The target is an HTH hxlR-type domain-containing protein from Bacillota.

Target sequence: MAESNKKTFYCNVELSLDIIGGKWKPLIIHHIGGAGVIRYGQLKRKIPNINERVLSRQLRELEEANLIQRKIYDEVPPRVEYSLIGMGKTLVPILNELGSWGAEYNQTYQHGEVDFENEYTE

Starting minibinder, the first reference: MKKLSPKEKKEAEVLLLESTSAKQDAIKQRAERELAKGENVEAKKAMFDRMLADLSADYKRKKAEIKAA

A model of the two together, with the target as the first chain:
Amino acid sequence: MAESNKKTFYCNVELSLDIIGGKWKPLIIHHIGGAGVIRYGQLKRKIPNINERVLSRQLRELEEANLIQRKIYDEVPPRVEYSLIGMGKTLVPILNELGSWGAEYNQTYQHGEVDFENEYTE
Amino acid sequence: MKKLSPKEKKEAEVLLLESTSAKQDAIKQRAERELAKGENVEAKKAMFDRMLADLSADYKRKKAEIKAA
Repeated sequence: MAESNKKTFYCNVELSLDIIGGKWKPLIIHHIGGAGVIRYGQLKRKIPNINERVLSRQLRELEEANLIQRKIYDEVPPRVEYSLIGMGKTLVPILNELGSWGAEYNQTYQHGEVDFENEYTE
Repeated sequence: MKKLSPKEKKEAEVLLLESTSAKQDAIKQRAERELAKGENVEAKKAMFDRMLADLSADYKRKKAEIKAA
């Protein structure tokens, strides 16, 4: 009866990781969501360890997954912005909870330090 | 050979667009800071306008090169 070519997953966590897993995609979604609308250069500065080719590929994959949109302003030279769309917006509270878990873990085990710097304050 | 597949052309065009947008942002942020100082405003405006025009010309040239590849 079933004749789907779709992947089989053995739990919803596995499914979710197939969509937004890896080192970079959750970070990208988190920062786009926090900014509302963000330009490529601004996003790159919020994730300083990612190189441009990787960031560009991750953004393309998130766009193909219908989680973000790219808006190109037809000006000279062109300007590009990113924002969350659809189910991409619903990931914000989920990632905030993930961050809360990480903060609690770190309070218990002193895994590392979190640098909240990078807000422009003038 | 410098032949690119349609997928490679699309990826190159997106990266070019993104990097150009980042350079444009950097120029505009620098211009905002420099013009806010209030000195040599006309000369500074002319300089930053030239930088943006050069960036646009560079973008158009590189985009054409990717399409032709």

All structures and binding effects described here are computed, not measured.

What does A46R + A64Q do, replacing two alanines on the binder's second helix that make no steady target contact? Predicted affinity is essentially unchanged, and the reference stays. Neither new side chain engages the target, which probably explains the indifference, although binder Asp25 stops packing against target Arg39.

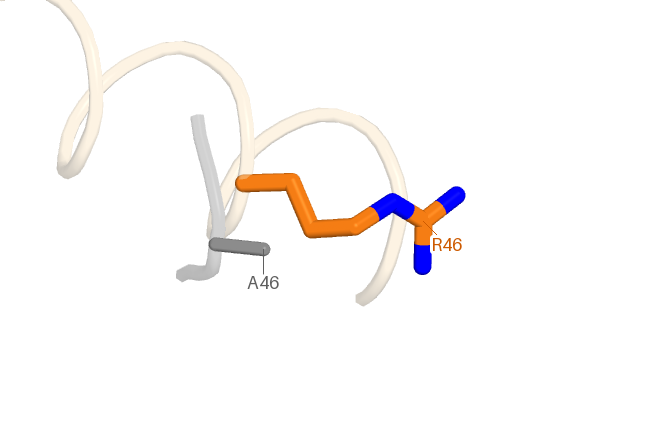
A46R, with no target residue near enough to draw; close-ups show old side chains in gray, new ones in orange and target residues in blue. Throughout, dashed lines are the polar contacts of just the one model drawn; only those that persist from model to model count as bonds in the text.

On the binder's first helix, Leu17 rests against target Ile72 and Pro78, and Thr20 against Pro77. How does L17I + T20Y fare? Predicted affinity rises, and this mutant becomes the reference. Both new residues keep the old partners. Binder Ser19 gains a hydrogen bond to target Glu52, and binder Ser21 one to the Pro78 backbone, while binder Gln24 loses its bond to the Pro77 backbone. Aromatic rings stack well on proline, so Tyr20 may suit this target loop, but neither substitution is tested alone.

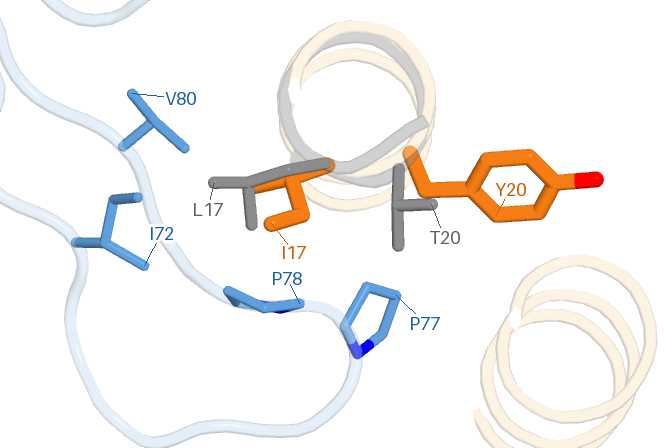
L17I + T20Y beside target Ile72, Pro77, Pro78 and Val80.

Binder Glu18, on the first helix, lies against target Tyr40 and hydrogen-bonds to target Ser56 and Tyr82, while binder Asp25 forms a salt bridge with target Arg39. What follows from E18F + D25W? Predicted affinity falls sharply, so the reference is kept. No reliable bound structure emerges. Bulky rings replace both carboxylates, probably sacrificing their polar bonds and crowding the interface.

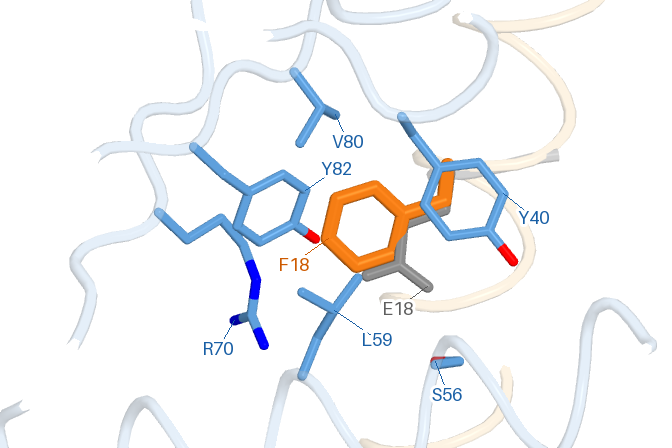
E18F, laid onto the earlier design's pose, near target Tyr40, Ser56 and Tyr82.

And E11D + E18F, which pairs that phenylalanine with a shortening of binder Glu11, the salt-bridge partner of target Arg60? This mutant is also predicted to bind far worse and is dropped. Its position on the target is uncertain. The shared E18F is the likely culprit, since phenylalanine cannot replace glutamate's hydrogen bonds to the target's hydroxyl groups.

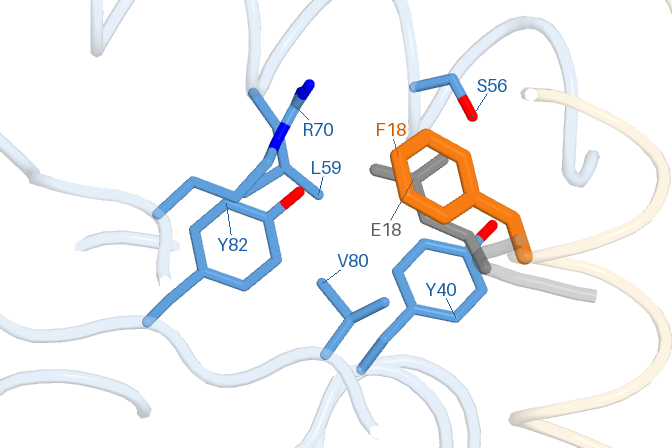
E18F among target Tyr40, Ser56, Val80 and Tyr82.

What about E11I + L15H, changing the same Glu11 and binder Leu15, which leans on target Glu52 and Arg53? Predicted affinity holds about level, leaving the reference in place. Ile11 still touches Arg60 without the salt bridge, and His15 keeps leucine's partners. That charge pair appears dispensable, perhaps because water competes for it.

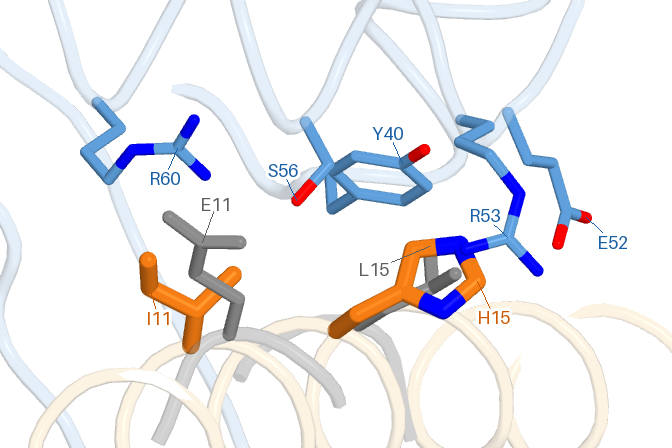
E11I + L15H with target Glu52, Arg53 and Arg60.

On the binder's second helix, Ser56 hydrogen-bonds to the backbone of target Val76, and Tyr59 covers Val76, Pro77 and Pro78. How does L15I + S56D + Y59M, which also alters Leu15 beside target Glu52 and Arg53, compare? Predicted affinity drops steeply, and the reference stands. The complex cannot be modelled with confidence. Aspartate cannot donate serine's hydrogen bond and methionine lacks a ring to lay on the prolines, so either may matter, as may the branched Ile15.

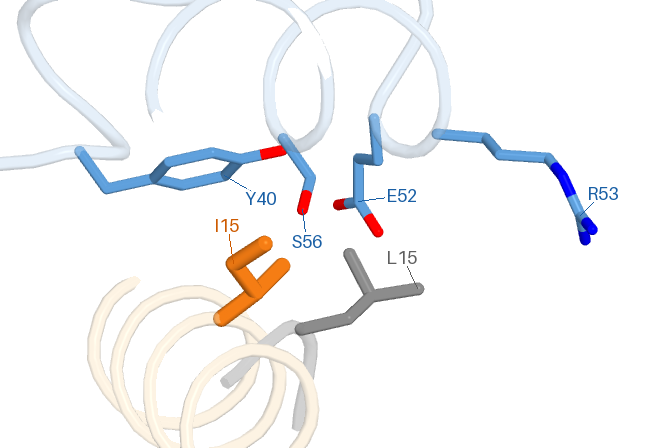
L15I near target Tyr40, Glu52, Arg53 and Ser56.

Binder Tyr20 sits on target Pro77, and binder Tyr59 on the same loop. What is the effect of Y20F + Y59E? The mutant is predicted to bind much worse and is set aside. It has no dependable pose. Phe20 keeps its ring, whereas Glu59 brings a charge to a nonpolar surface, making Y59E the more plausible cause.

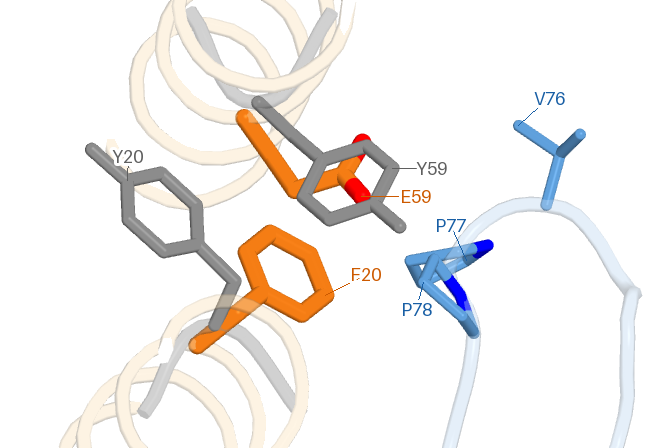
Y20F + Y59E at target Val76, Pro77 and Pro78.

How does E18V + Q29S turn out, replacing Glu18 with its bonds to target Ser56 and Tyr82, and binder Gln29, which grazes target Arg45? Predicted affinity falls, and the reference remains. Val18 still touches target Tyr40 but makes neither hydrogen bond, and binder Glu11 loses its salt bridge to Arg60. Ser29 only brushes the target. Valine apparently fits, so the missing hydrogen bonds probably account for the decline.

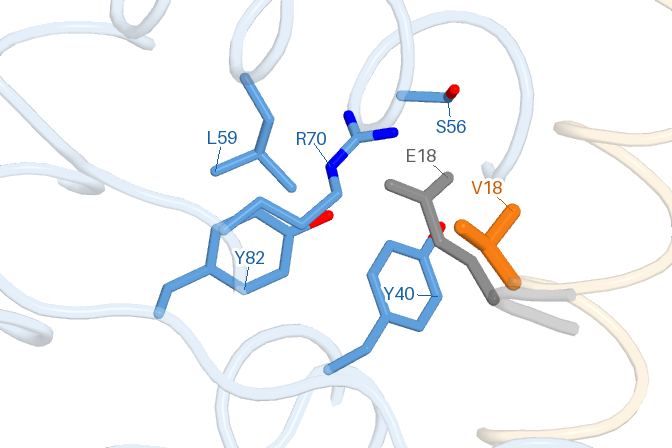
E18V near target Tyr40, Ser56 and Tyr82.

What happens with Y20Q + A43E, which changes the tyrosine on target Pro77 and a second-helix alanine with no steady target contact? This mutant is predicted to bind worse, so it is not kept. Neither new residue holds on to the target. Binder Ala22 now meets target Tyr40, but binder Ser21 loses its hydrogen bonds to the backbone of target Pro78 and Val80. The ring at position 20 may help seat the whole helix.

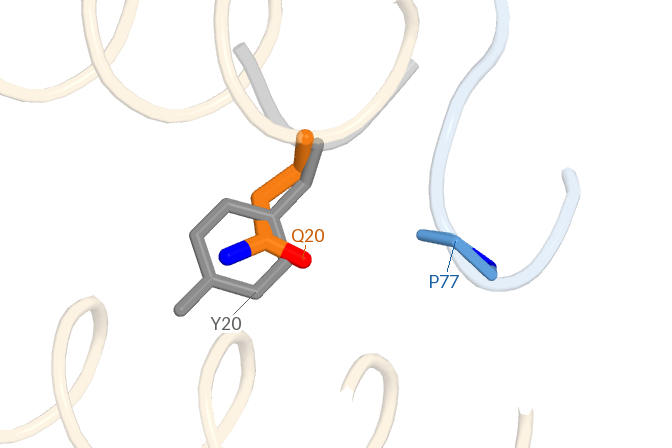
Y20Q beside target Pro77.

Binder Ala22 lightly touches target Tyr40 and Gly41, binder Lys28 grazes Glu75, and binder Ser56 bonds to the Val76 backbone. What comes of A22S + K28E + S56Y? Predicted affinity rises, making this the new reference. Ser22 lies against Tyr40 and hydrogen-bonds to target Glu52, Tyr56 spreads across Val76, Pro77 and Pro78, and Glu28 makes no steady contact. The binder shifts: its Tyr20 reaches Pro78, its Ser21 meets Tyr40 and bonds to the Gly41 backbone, and its Leu15 leaves Glu52 and Arg53. The new hydroxyl and the broader cover of the loop could both contribute.

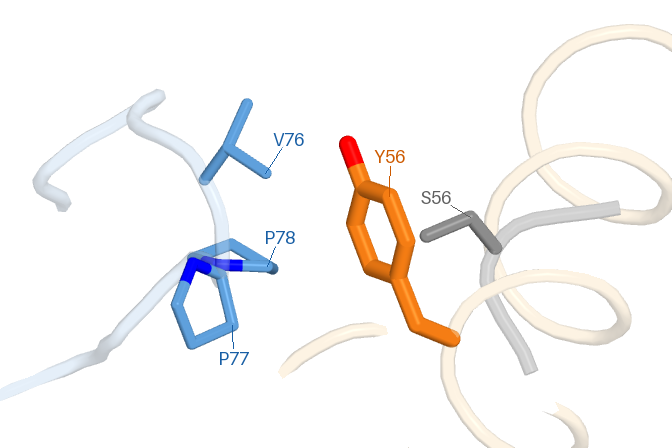
S56Y with target Val76, Pro77 and Pro78.

Binder Val14 rests on target Arg70, Glu18 still bonds to target Ser56 and Tyr82, and Asp25 now pairs with target Arg45. Where does V14P + E18D + D25H lead? Predicted affinity falls a long way, and the reference is unchanged. No trustworthy pose is found. Proline disrupts helices, aspartate may be too short to reach the hydroxyls, and histidine removes the negative charge facing Arg45; any of these could be responsible.

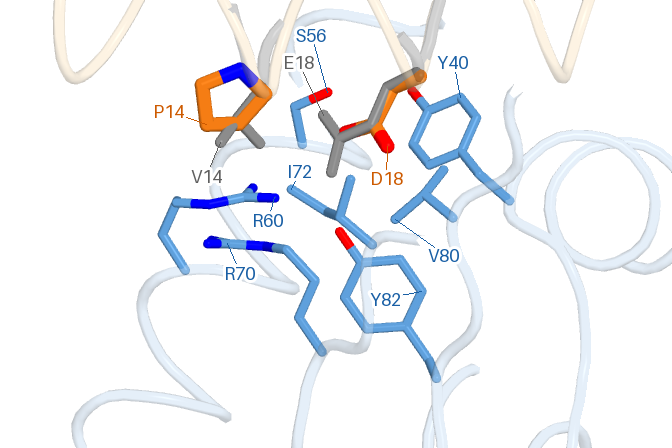
V14P + E18D, laid onto the earlier design's pose, near target Tyr40, Ser56, Arg70 and Tyr82.

Lys10 and Glu13, early in the binder's first helix, have no steady target partners. What does K10Y + E13Y bring? The mutant is predicted to bind better and takes over as the reference. Tyr13 settles on target Ile72, while Tyr10 just brushes Arg70 and Ile72. Covering this nonpolar strand residue probably extends the interface, though the two tyrosines are not assessed separately.

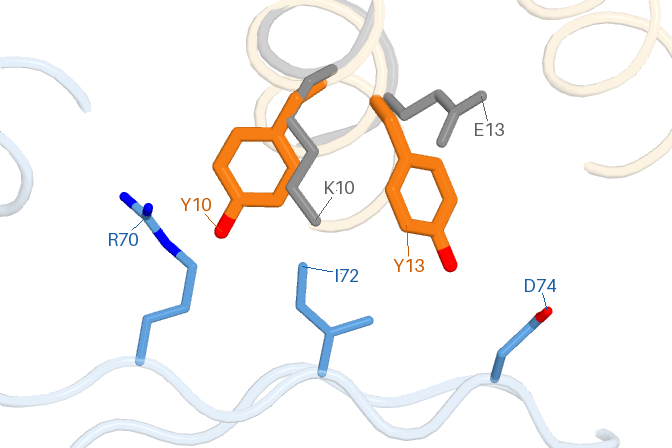
K10Y + E13Y near target Arg70, Ile72 and Asp74.

How does V14G + Q29T + Y56S perform, given that binder Val14 contacts target Arg70, Gln29 contacts Arg45, and Tyr56 contacts Val76 and Pro78? Predicted affinity drops heavily, and the reference holds. The binding geometry becomes uncertain. Glycine removes a side chain and tends to loosen a helix, while serine uncovers the target loop. Earlier designs dock with serine at binder position 56, so that reversal is probably not the whole explanation.

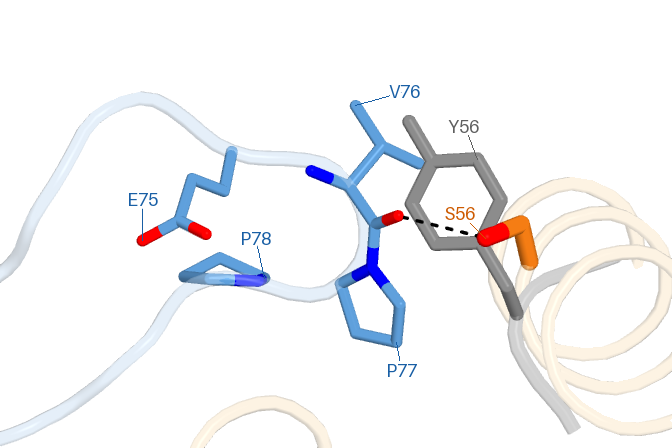
Y56S beside target Glu75, Val76, Pro77 and Pro78.

Binder Tyr10 skims target Arg70 and Ile72, and binder Gln29 lies along Arg45. What is the result of Y10H + Q29L? Predicted affinity falls, and the mutant is discarded. His10 has no steady contact and Leu29 scarcely reaches Arg45, although binder Asp25 picks up target Gln42. Weaker contact at both ends of the helix may be the cause.

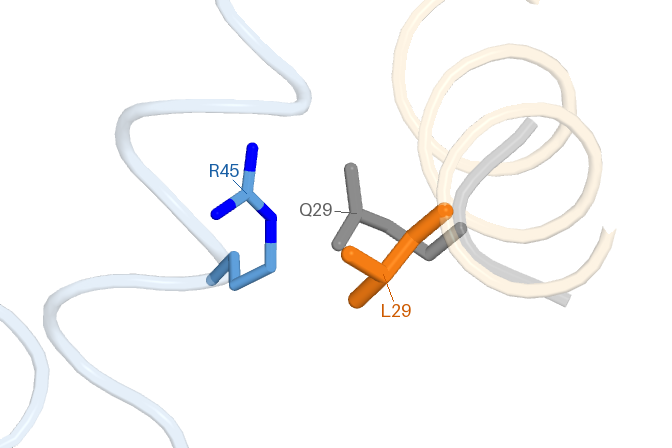
Q29L beside target Arg45.

Binder Lys63, on the second helix, forms a salt bridge with target Asp74. What does E18G + K63E do, changing it along with the glutamate bonded to target Ser56 and Tyr82? The mutant is predicted to bind far worse, and the reference is retained. It cannot be placed reliably. Glycine gives up those hydrogen bonds and Glu63 would face a like charge, so both are plausible causes.

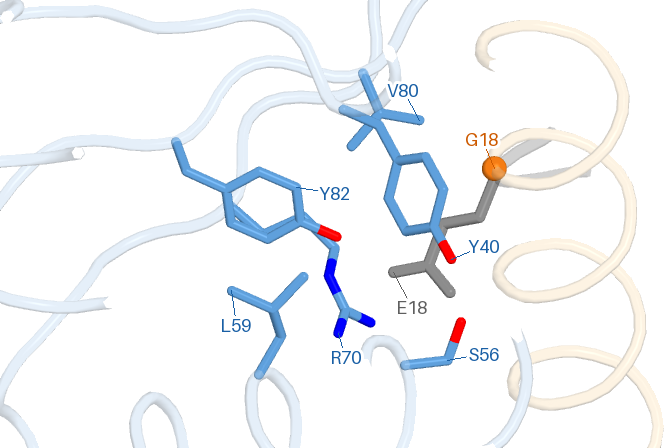
E18G near target Tyr40, Ser56 and Tyr82.

How about E18M + D25Y, altering Glu18 again together with Asp25, which sits on target Gly41 and pairs with Arg45? Predicted affinity plunges, leaving the reference as it is. No convincing complex forms in the model. Methionine has roughly glutamate's reach but bonds poorly to hydroxyls, and tyrosine lacks the charge to pair with arginine, so lost polar pairing is the likely reason.

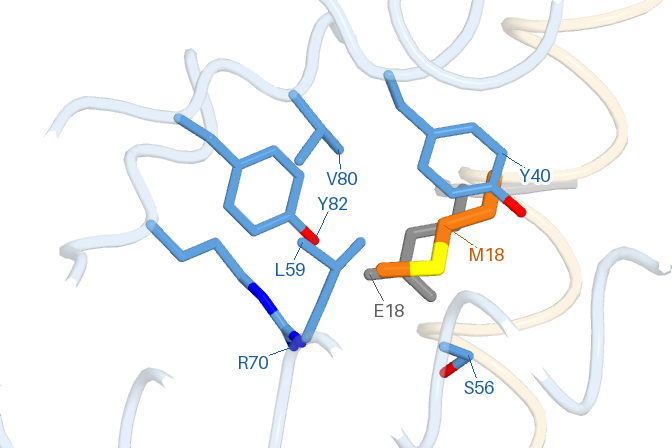
E18M among target Tyr40, Ser56, Val80 and Tyr82.

Binder Tyr20 covers target Pro77 and Pro78, Tyr59 touches Pro78, and Asp25 pairs with Arg45. What is expected of Y20H + D25E + Y59N? Predicted affinity falls sharply, and the reference stays. The pose is unresolved. Smaller, more polar side chains probably cover the prolines poorly, and Glu25, though still acidic, may be too long beside target Gly41.

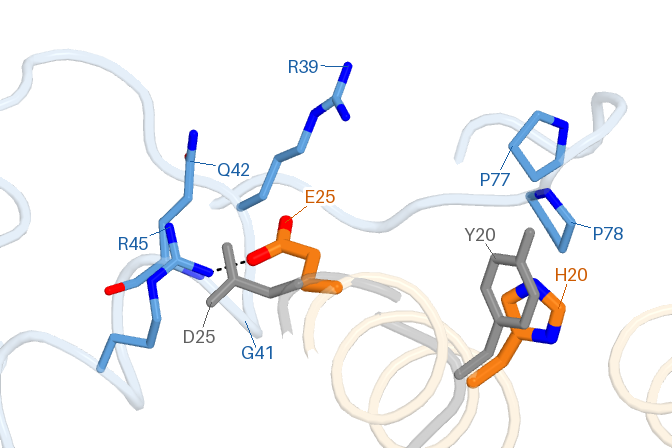
Y20H + D25E with target Gly41, Arg45, Pro77 and Pro78.

The best design carries L17I + T20Y, A22S + K28E + S56Y and K10Y + E13Y. It is predicted to bind far better than the starting minibinder, with a confidently modelled interface.

Its sequence: MKKLSPKEKYEAYVLLIESYSSKQDAIEQRAERELAKGENVEAKKAMFDRMLADLYADYKRKKAEIKAA

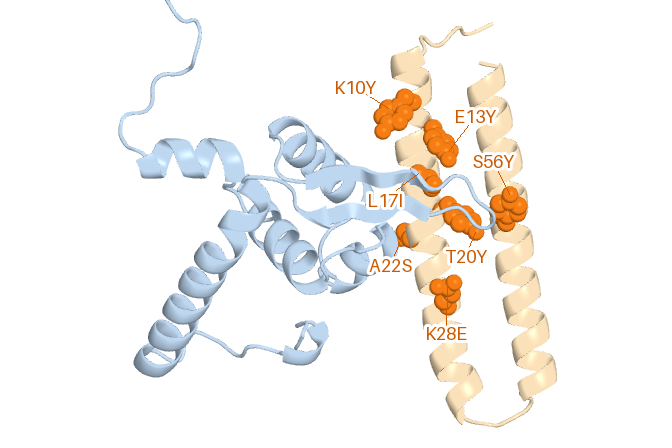
The whole final complex, with the target in pale blue, the binder in pale orange and side chains that differ from the start as orange spheres.

For this target, the predictions favor a polar anchor flanked by nonpolar packing. The anchor is binder Glu18, hydrogen-bonded to target Ser56 and Tyr82; every mutant replacing it is predicted to bind worse, though each carries another change. Nearby, the binder's small Ser21 and Ser22 lie against target Tyr40 and bond to the Gly41 backbone and Glu52, respectively. Binder Asp25 and Gln29 meet target Arg45, and binder Lys63 pairs with Asp74.

The target's Val76–Pro78 loop appears to want aromatic cover, supplied by binder Tyr20, Tyr56 and Tyr59. Along the adjoining strands, binder Tyr13 packs against target Ile72, Val14 against Arg70, and Ile17 against Arg79 and Val80. Binder positions 11, 15, 46 and 64 seem more tolerant.

Judging from these combined substitutions, the predictions argue against replacing Glu18 or Asp25, putting proline or glycine into the first helix, trading the loop-facing tyrosines for small or charged residues, or reversing the charge opposite target Asp74.